# Reading a minibinder interface on a GAF domain-containing protein

A lone tyrosine sits among the glutamates of this binding site, on a strand of the target, a GAF domain-containing protein. Facing it is a helical minibinder of 88 residues.

Target sequence: MTAPRTVTVPTLDHGPVVMTEPAWCAGHADEPTELRCDTGHTGTPHPLMYEGLELAYSVPVQDPFAPSGRRSVGVLVELGPLANRLTPAELDVLAGLLVDYAGTLRRLARQLSALHAGEAR

Starting binder sequence: MEEIREFLREVIGSDSPEMLKILEDSVEEILEEAKESTLYRRMKKSYIRGEASTVVLFFVKKFGITPDQAKKLLEFLLKVLRKELAKQ

That tyrosine is the target's Tyr57, and binder Arg49 rests against it. The binder's third helix supplies most of the starting contacts, while its fourth lies along target residues Glu51 to Glu54.

Every structure here is computed, and every outcome comes from comparing predicted interfaces, not from measurement. Each trial alters the baseline, meaning the best design so far.

## Trial 1: Arg42His + Leu57Ala

The thing to know about Arg42His + Leu57Ala is that it greatly weakens the predicted interaction. In the baseline, binder Arg42 forms a salt bridge with target Asp63, hydrogen-bonds to Thr42 and the His41 backbone, and lies against Val61 and Leu76. Binder Leu57 covers target Leu53 and Pro81. The variant has no reliable placement, perhaps because both replacements are shorter, though their effects cannot be separated.

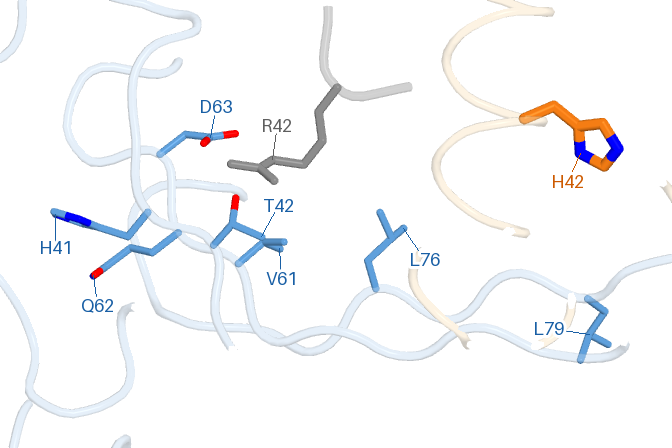
Arg42His overlaid on the baseline pose near target His41, Thr42 and Asp63, with the old side chain gray, the new one orange and target residues blue. In every panel, a dashed line is a polar contact in that particular model; the discussion ignores those that don't recur across predictions.

## Trial 2: Ser46Lys + Lys71Arg

Predicted affinity for Ser46Lys + Lys71Arg is severely compromised. Binder Ser46 hydrogen-bonds to target Glu78, while binder Lys71 only grazes target Met49 and Gly52. A lysine near a glutamate looks attractive, yet no convincing complex emerges. There may be too little room at position 46, but the other substitution could also be responsible.

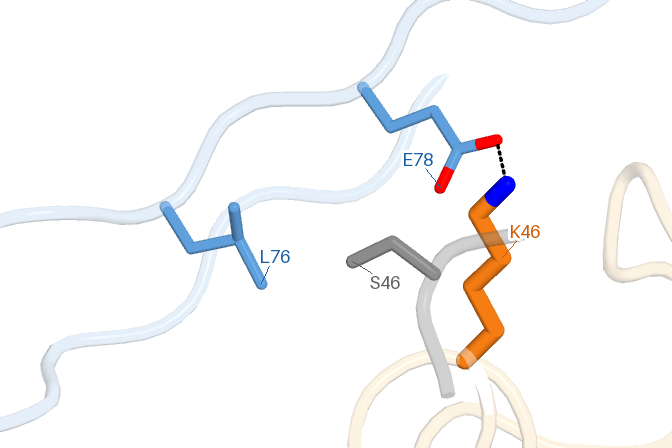
Ser46Lys beside target Leu76 and Glu78.

## Trial 3: Lys61Arg + Leu74Met

For Lys61Arg + Leu74Met, the computed call is much worse. Binder Arg61 keeps lysine's hydrogen bond to the target's Ala83 backbone, but Met74 only skims target Glu54, where leucine was seated. Elsewhere, binder Lys45 gains a hydrogen bond to target Thr42, while binder Tyr40 and Arg41 lose their packing against target Arg70 and Glu34, and binder Arg42 releases the target's His41 backbone. The cost may therefore be spread across the interface.

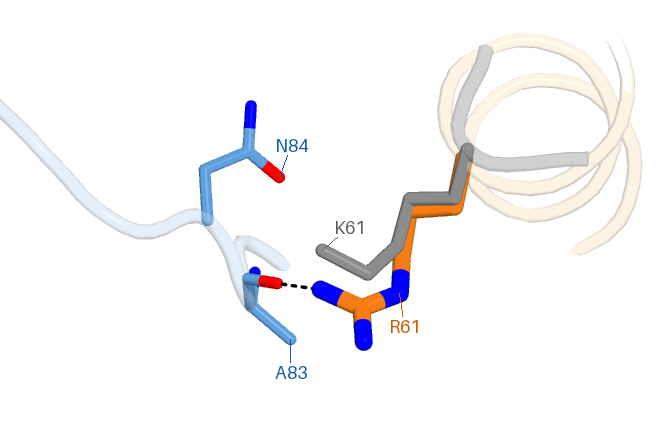
Lys61Arg beside target Ala83 and Asn84.

## Trial 4: Arg49Ser + Lys71Pro

Once Arg49Ser + Lys71Pro is in the sequence, affinity is expected to be far lower. Binder Arg49 pairs with target Glu54 and Glu78 while leaning on Tyr57, and serine has neither its charge nor its reach. Proline, for its part, may distort the fourth helix. Either could explain why the binder's position becomes uncertain.

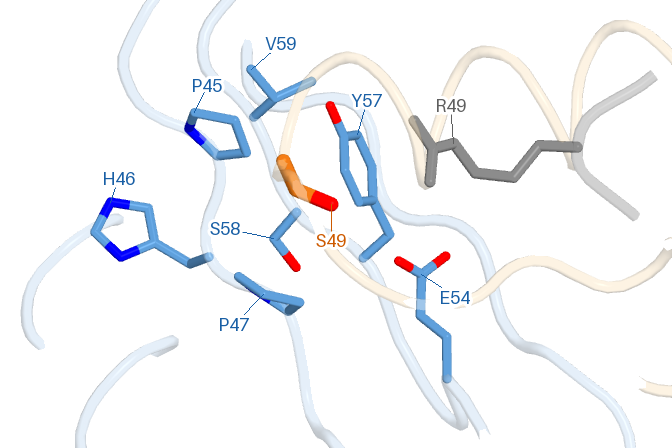
Arg49Ser overlaid on the baseline pose near target Glu54 and Tyr57.

## Trial 5: Leu74Gly

The thing to know about Leu74Gly is that it strengthens the predicted interaction. Binder Leu74 presses against target Glu54, whereas glycine makes no lasting target contact. Removing a greasy side chain from beside a carboxylate may let the fourth helix settle more comfortably. Consistent with that, binder Lys71 now shares a backbone-to-backbone hydrogen bond with target Gly52. Leu74Gly is carried forward into the baseline.

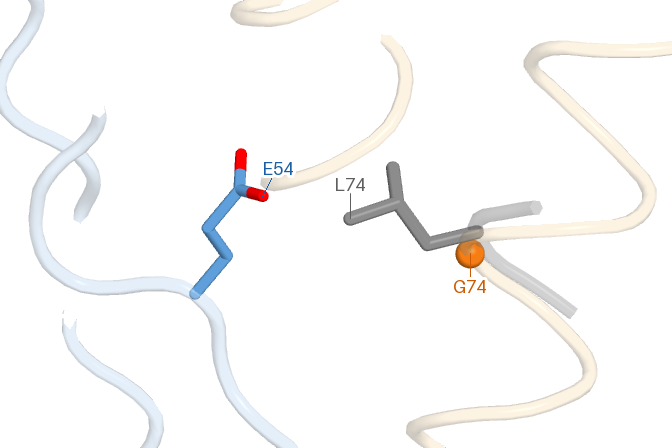
Leu74Gly beside target Glu54.

## Trial 6: Lys71Tyr

Modelled affinity for Lys71Tyr is badly compromised. The baseline's hydrogen bond from binder Lys71 to target Gly52 uses only backbone atoms, so tyrosine could in principle keep it. Yet the variant cannot be placed with confidence. The side chain seems to matter too, possibly because a positive charge suits this acidic surface.

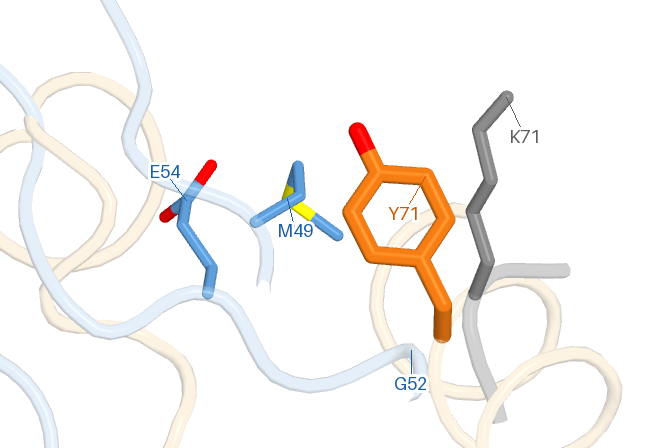
Lys71Tyr overlaid on the baseline pose near target Met49, Gly52 and Glu54.

## Trial 7: Arg49Leu

The call on Arg49Leu is much worse predicted binding. Binder Arg49 makes salt bridges with target Glu54 and Glu78, and in this baseline it hydrogen-bonds to Tyr57 as well as lying against it. Leucine can supply none of that polar chemistry, and no dependable pose results. As a single substitution, this shows that position 49 matters in its own right.

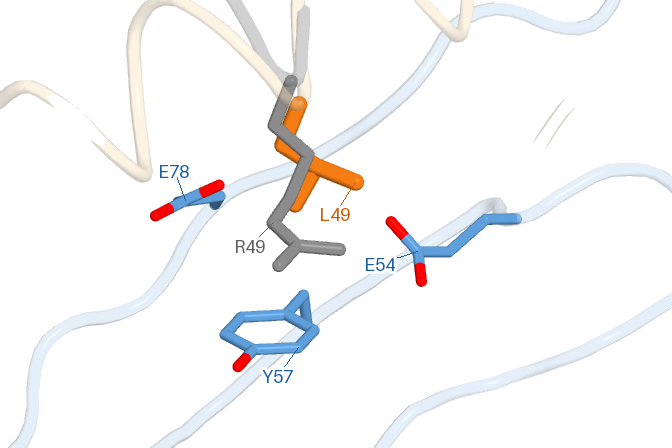
Arg49Leu overlaid on the baseline pose near target Glu54, Tyr57 and Glu78.

## Trial 8: Lys71Gln

With Lys71Gln in the sequence, predicted affinity is far lower. Binder Gln71 settles against target Met49, and the backbone bond to Gly52 disappears. Binder Lys44 gains a salt bridge with target Glu34, but binder Arg42 comes close to the like charge of target Arg70. Binder Tyr40 and Arg41 also lose contacts with target Arg70, Glu34 and Asp38. Since even a flexible, polar replacement fares poorly, tyrosine's bulk is unlikely to be the whole story here.

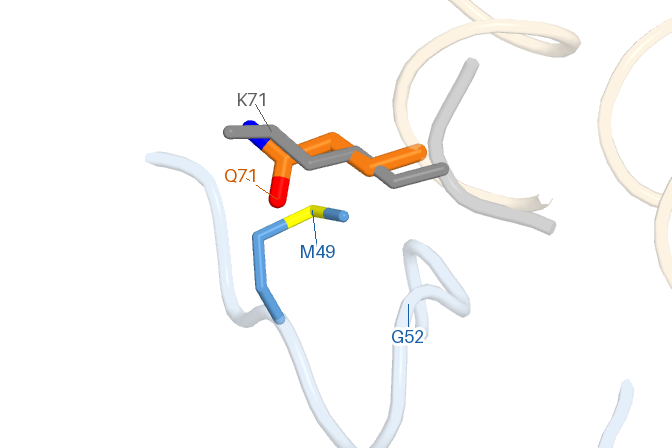
Lys71Gln beside target Met49 and Gly52.

## Trial 9: Ser46Gln + Lys61Ile

The point about Ser46Gln + Lys61Ile is that it sharply weakens the modelled interaction. The original binder residues both make hydrogen bonds, Ser46 to target Glu78 and Lys61 to the target's Ala83 backbone. Glutamine may crowd the first site, and isoleucine's side chain has no donor for the second. Without a trustworthy pose, both explanations remain inferences.

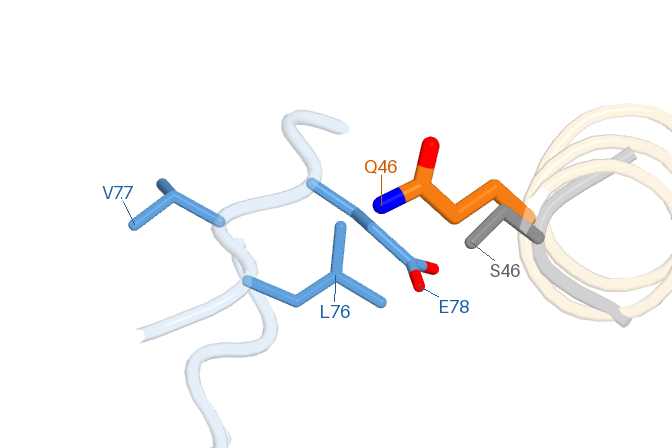
Ser46Gln overlaid on the baseline pose near target Leu76, Val77 and Glu78.

## Trial 10: Thr54Tyr + Lys71Tyr

Expected affinity for Thr54Tyr + Lys71Tyr is heavily compromised. Binder Thr54 only brushes target Pro81, while binder Lys71 holds the backbone link to target Gly52. With both tyrosines, the binding arrangement is unresolved. Lys71Tyr does that alone, so this trial says little about position 54.

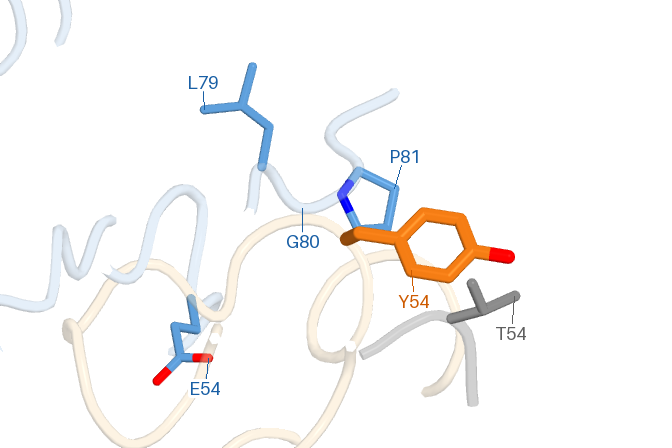
Thr54Tyr overlaid on the baseline pose near target Glu54, Gly80 and Pro81.

## Trial 11: Arg49Asn + Leu57Lys

For Arg49Asn + Leu57Lys, the predicted verdict is far worse. Asparagine cannot reproduce binder Arg49's salt bridges with target Glu54 and Glu78. Lysine brings a charge to the nonpolar patch of target Leu53 and Pro81 that binder Leu57 covers. Either mismatch might account for the lack of a credible complex.

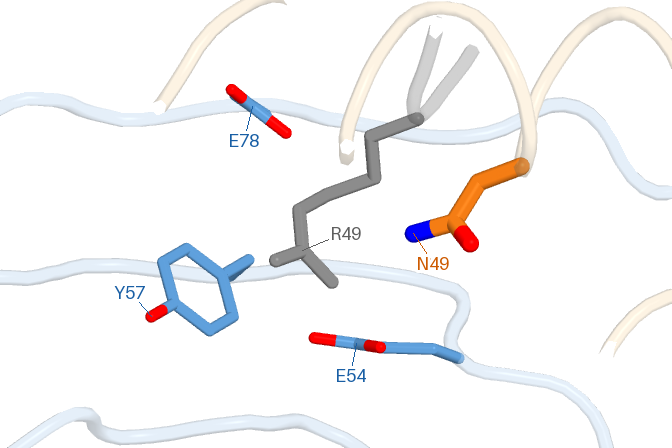
Arg49Asn beside target Glu54, Tyr57 and Glu78.

## Trial 12: Lys45Arg + Arg49Lys

Once Lys45Arg + Arg49Lys is in place, computed affinity is much lower. Binder Lys49 keeps the salt bridges with target Glu54 and Glu78 but lacks arginine's contacts with Tyr57. Binder Arg45 merely grazes target Glu31 and Pro32, giving up lysine's salt bridge with Glu31. New contacts between binder Tyr40 and target Asp63 do not compensate. Charge is conserved, so side-chain shape probably matters at one or both positions.

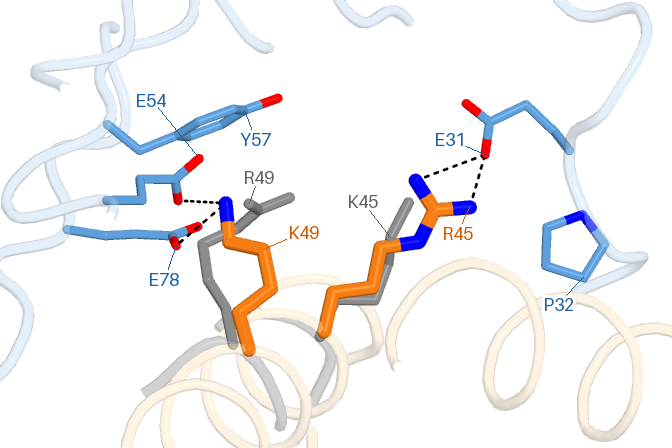
Lys45Arg and Arg49Lys with target Glu31, Pro32, Glu54, Tyr57 and Glu78.

## Trial 13: Lys61Asn + Lys71Asn

What to know about Lys61Asn + Lys71Asn is that it greatly weakens predicted binding. The binder's Lys61 and Lys71 engage the target backbone at Ala83 and Gly52, respectively, and the variant has no well-defined pose. Shorter reach and lost positive charge are both plausible causes, with neither position singled out.

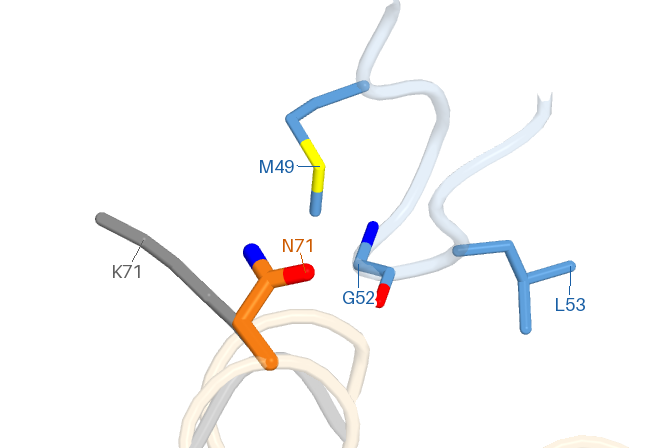
Lys71Asn overlaid on the baseline pose near target Met49, Gly52 and Leu53.

## Trial 14: Val60Thr + Lys61Arg

Predicted affinity for Val60Thr + Lys61Arg is severely compromised. Binder Thr60 skims target Leu53 as valine does, and binder Arg61 retains the bond to the target's Ala83 backbone, so local contacts do not explain the result. Farther away, binder Tyr40 loses its packing with target Arg70, and binder Arg41 loses contacts with target Glu34 and Asp38. Trial 3 shares Lys61Arg and some of these losses, which is suggestive but does not isolate it.

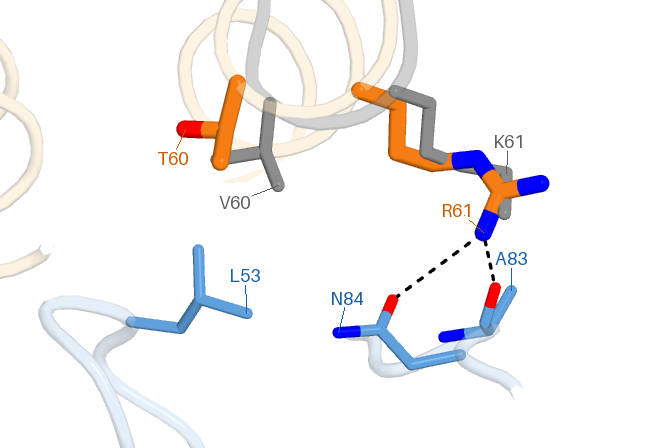
Val60Thr and Lys61Arg with target Leu53, Ala83 and Asn84.

## Trial 15: Arg42Tyr + Pro67Arg

The computed call on Arg42Tyr + Pro67Arg is much worse. Tyrosine cannot replace binder Arg42's salt bridge with target Asp63. Arginine at binder position 67 might have paired with target Glu51, against which the proline rests, but the complex is too uncertain to show whether it does.

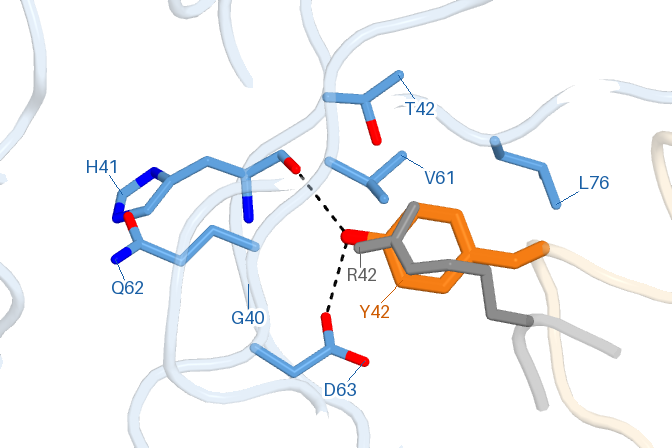
Arg42Tyr among target His41, Thr42, Val61, Asp63 and Leu76.

## Trial 16: Pro67Ile + Lys71Tyr

With Pro67Ile + Lys71Tyr in the sequence, affinity is expected to be far lower. Binder Pro67 and Lys71 meet neighbouring target loop residues, Glu51 and Gly52, and replacing both leaves no reliable placement. Lys71Tyr is again sufficient to explain the drop, so the effect of isoleucine stays unknown.

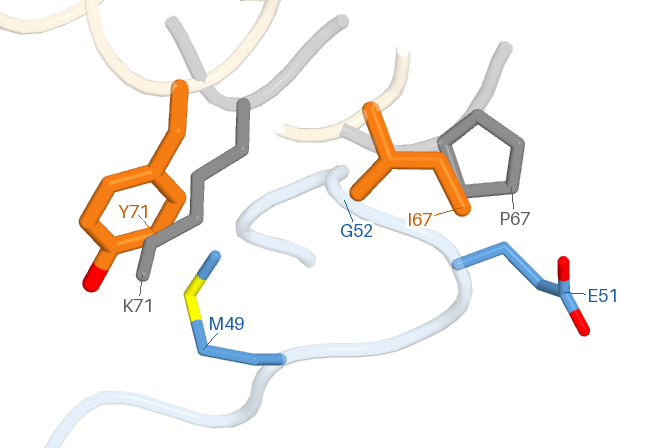
Pro67Ile and Lys71Tyr with target Met49, Glu51 and Gly52.

## Trial 17: Ala70Gly

The thing to know about Ala70Gly is that it greatly weakens the modelled interaction. The methyl group of binder Ala70 fits against target Gly52, and without it the pose becomes doubtful. Glycine may leave a gap, loosen the helix, or both. Compare Leu74Gly, one turn away: the value of trimming a side chain seems to depend on what it faces.

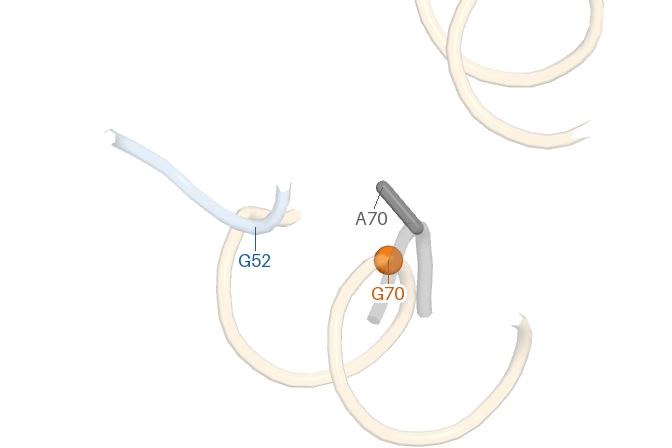
Ala70Gly beside target Gly52.

## Trial 18: Tyr40Ser + Ser53Asn

Predicted affinity for Tyr40Ser + Ser53Asn is improved. Binder Asn53 hydrogen-bonds to target Glu54, where serine simply lay against Pro81. In a binder loop, Ser40 gives up tyrosine's packing against target Arg70 and only brushes it and Asp38. Binder Lys45 gains a salt bridge with target Glu34, although binder Arg41 loses its bond to the target's Asp38 backbone and binder Ser46 its packing with target Glu78. The new polar pairings may outweigh these losses, but neither substitution can take sole credit. Both join the baseline.

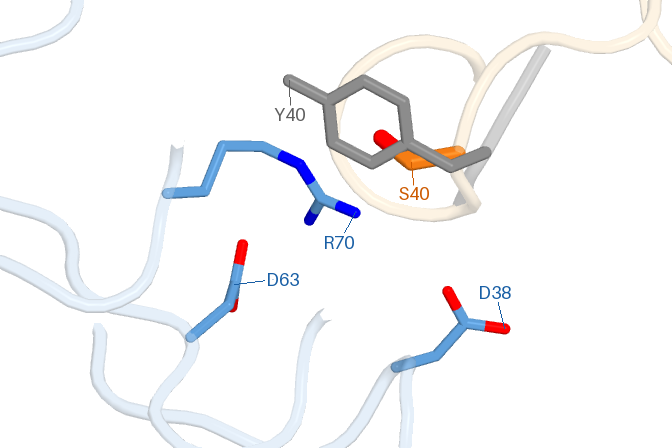
Tyr40Ser beside target Asp38, Asp63 and Arg70.

## Trial 19: Arg42Val + Leu57Gln

For Arg42Val + Leu57Gln, the call is far worse predicted binding. Binder Val42 touches target Val61 and Leu76 but forfeits arginine's polar contacts with His41, Thr42 and Asp63. Binder Arg41 takes over the bonds to His41 and Thr42, while it and binder Lys45 lose their salt bridges with target Glu34. Binder Gln57 stays against target Leu53 and bonds to the Pro81 backbone, but binder Lys61 lets go of target Ala83. The rearranged contacts appear to be a poor exchange.

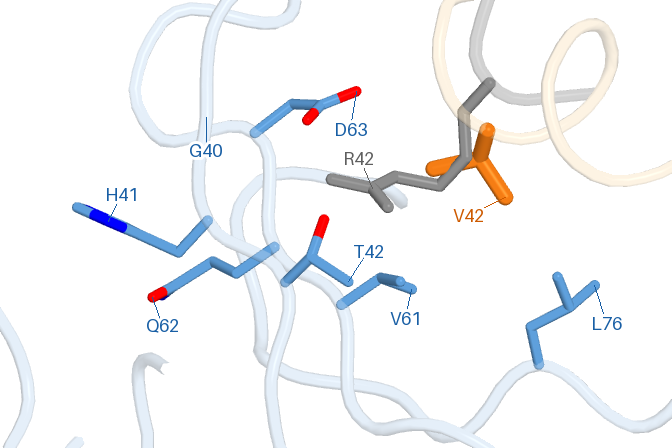
Arg42Val among target His41, Thr42, Val61, Asp63 and Leu76.

## The final design: Tyr40Ser + Ser53Asn + Leu74Gly

The best design carries Tyr40Ser + Ser53Asn + Leu74Gly. Its interface is confidently modelled, and its predicted binding is far better than that of the start.

Final binder sequence: MEEIREFLREVIGSDSPEMLKILEDSVEEILEEAKESTLSRRMKKSYIRGEANTVVLFFVKKFGITPDQAKKLGEFLLKVLRKELAKQ

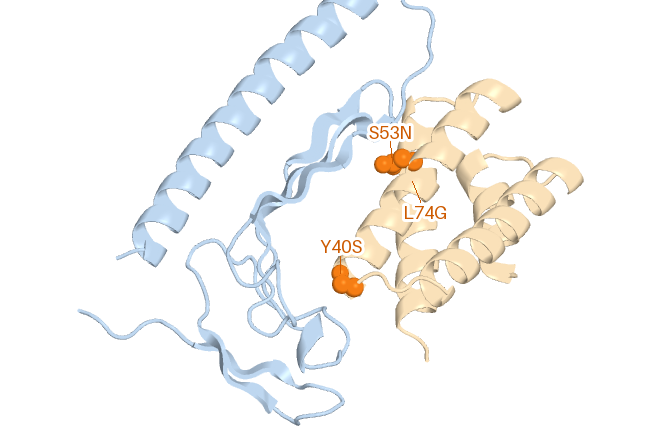
The whole final complex, with the target pale blue, the binder pale orange and the side chains that differ from the start as orange spheres.

## What this target wants from a binder

The predictions favor a third helix that offers positive charges and hydrogen-bond donors to an acidic surface. Binder Arg49 meets target Glu54 and Tyr57, and binder Arg42 ties together target His41, Thr42 and Asp63. Every variant lacking either arginine fares much worse, though only position 49 is tested alone. Binder Arg41 and Lys45 add salt bridges with target Glu34.

Along the same helix, the favored design has small polar residues, Ser46 and Asn53, facing target Glu78 and Glu54. It keeps nonpolar Leu57 over target Leu53 and Pro81, and Lys61 at the target's Ala83 backbone. These preferences, like that for the small loop residue Ser40, rest on paired substitutions and are less certain.

On the fourth helix, the predictions favor a close fit: binder Pro67 against target Glu51, Ala70 and Lys71 at target Gly52, and glycine over leucine at position 74. They argue against removing the methyl of Ala70, replacing Lys71 or enlarging Ser46. They also warn against treating lysine and arginine as interchangeable, since every variant containing such a swap is predicted to bind much less well.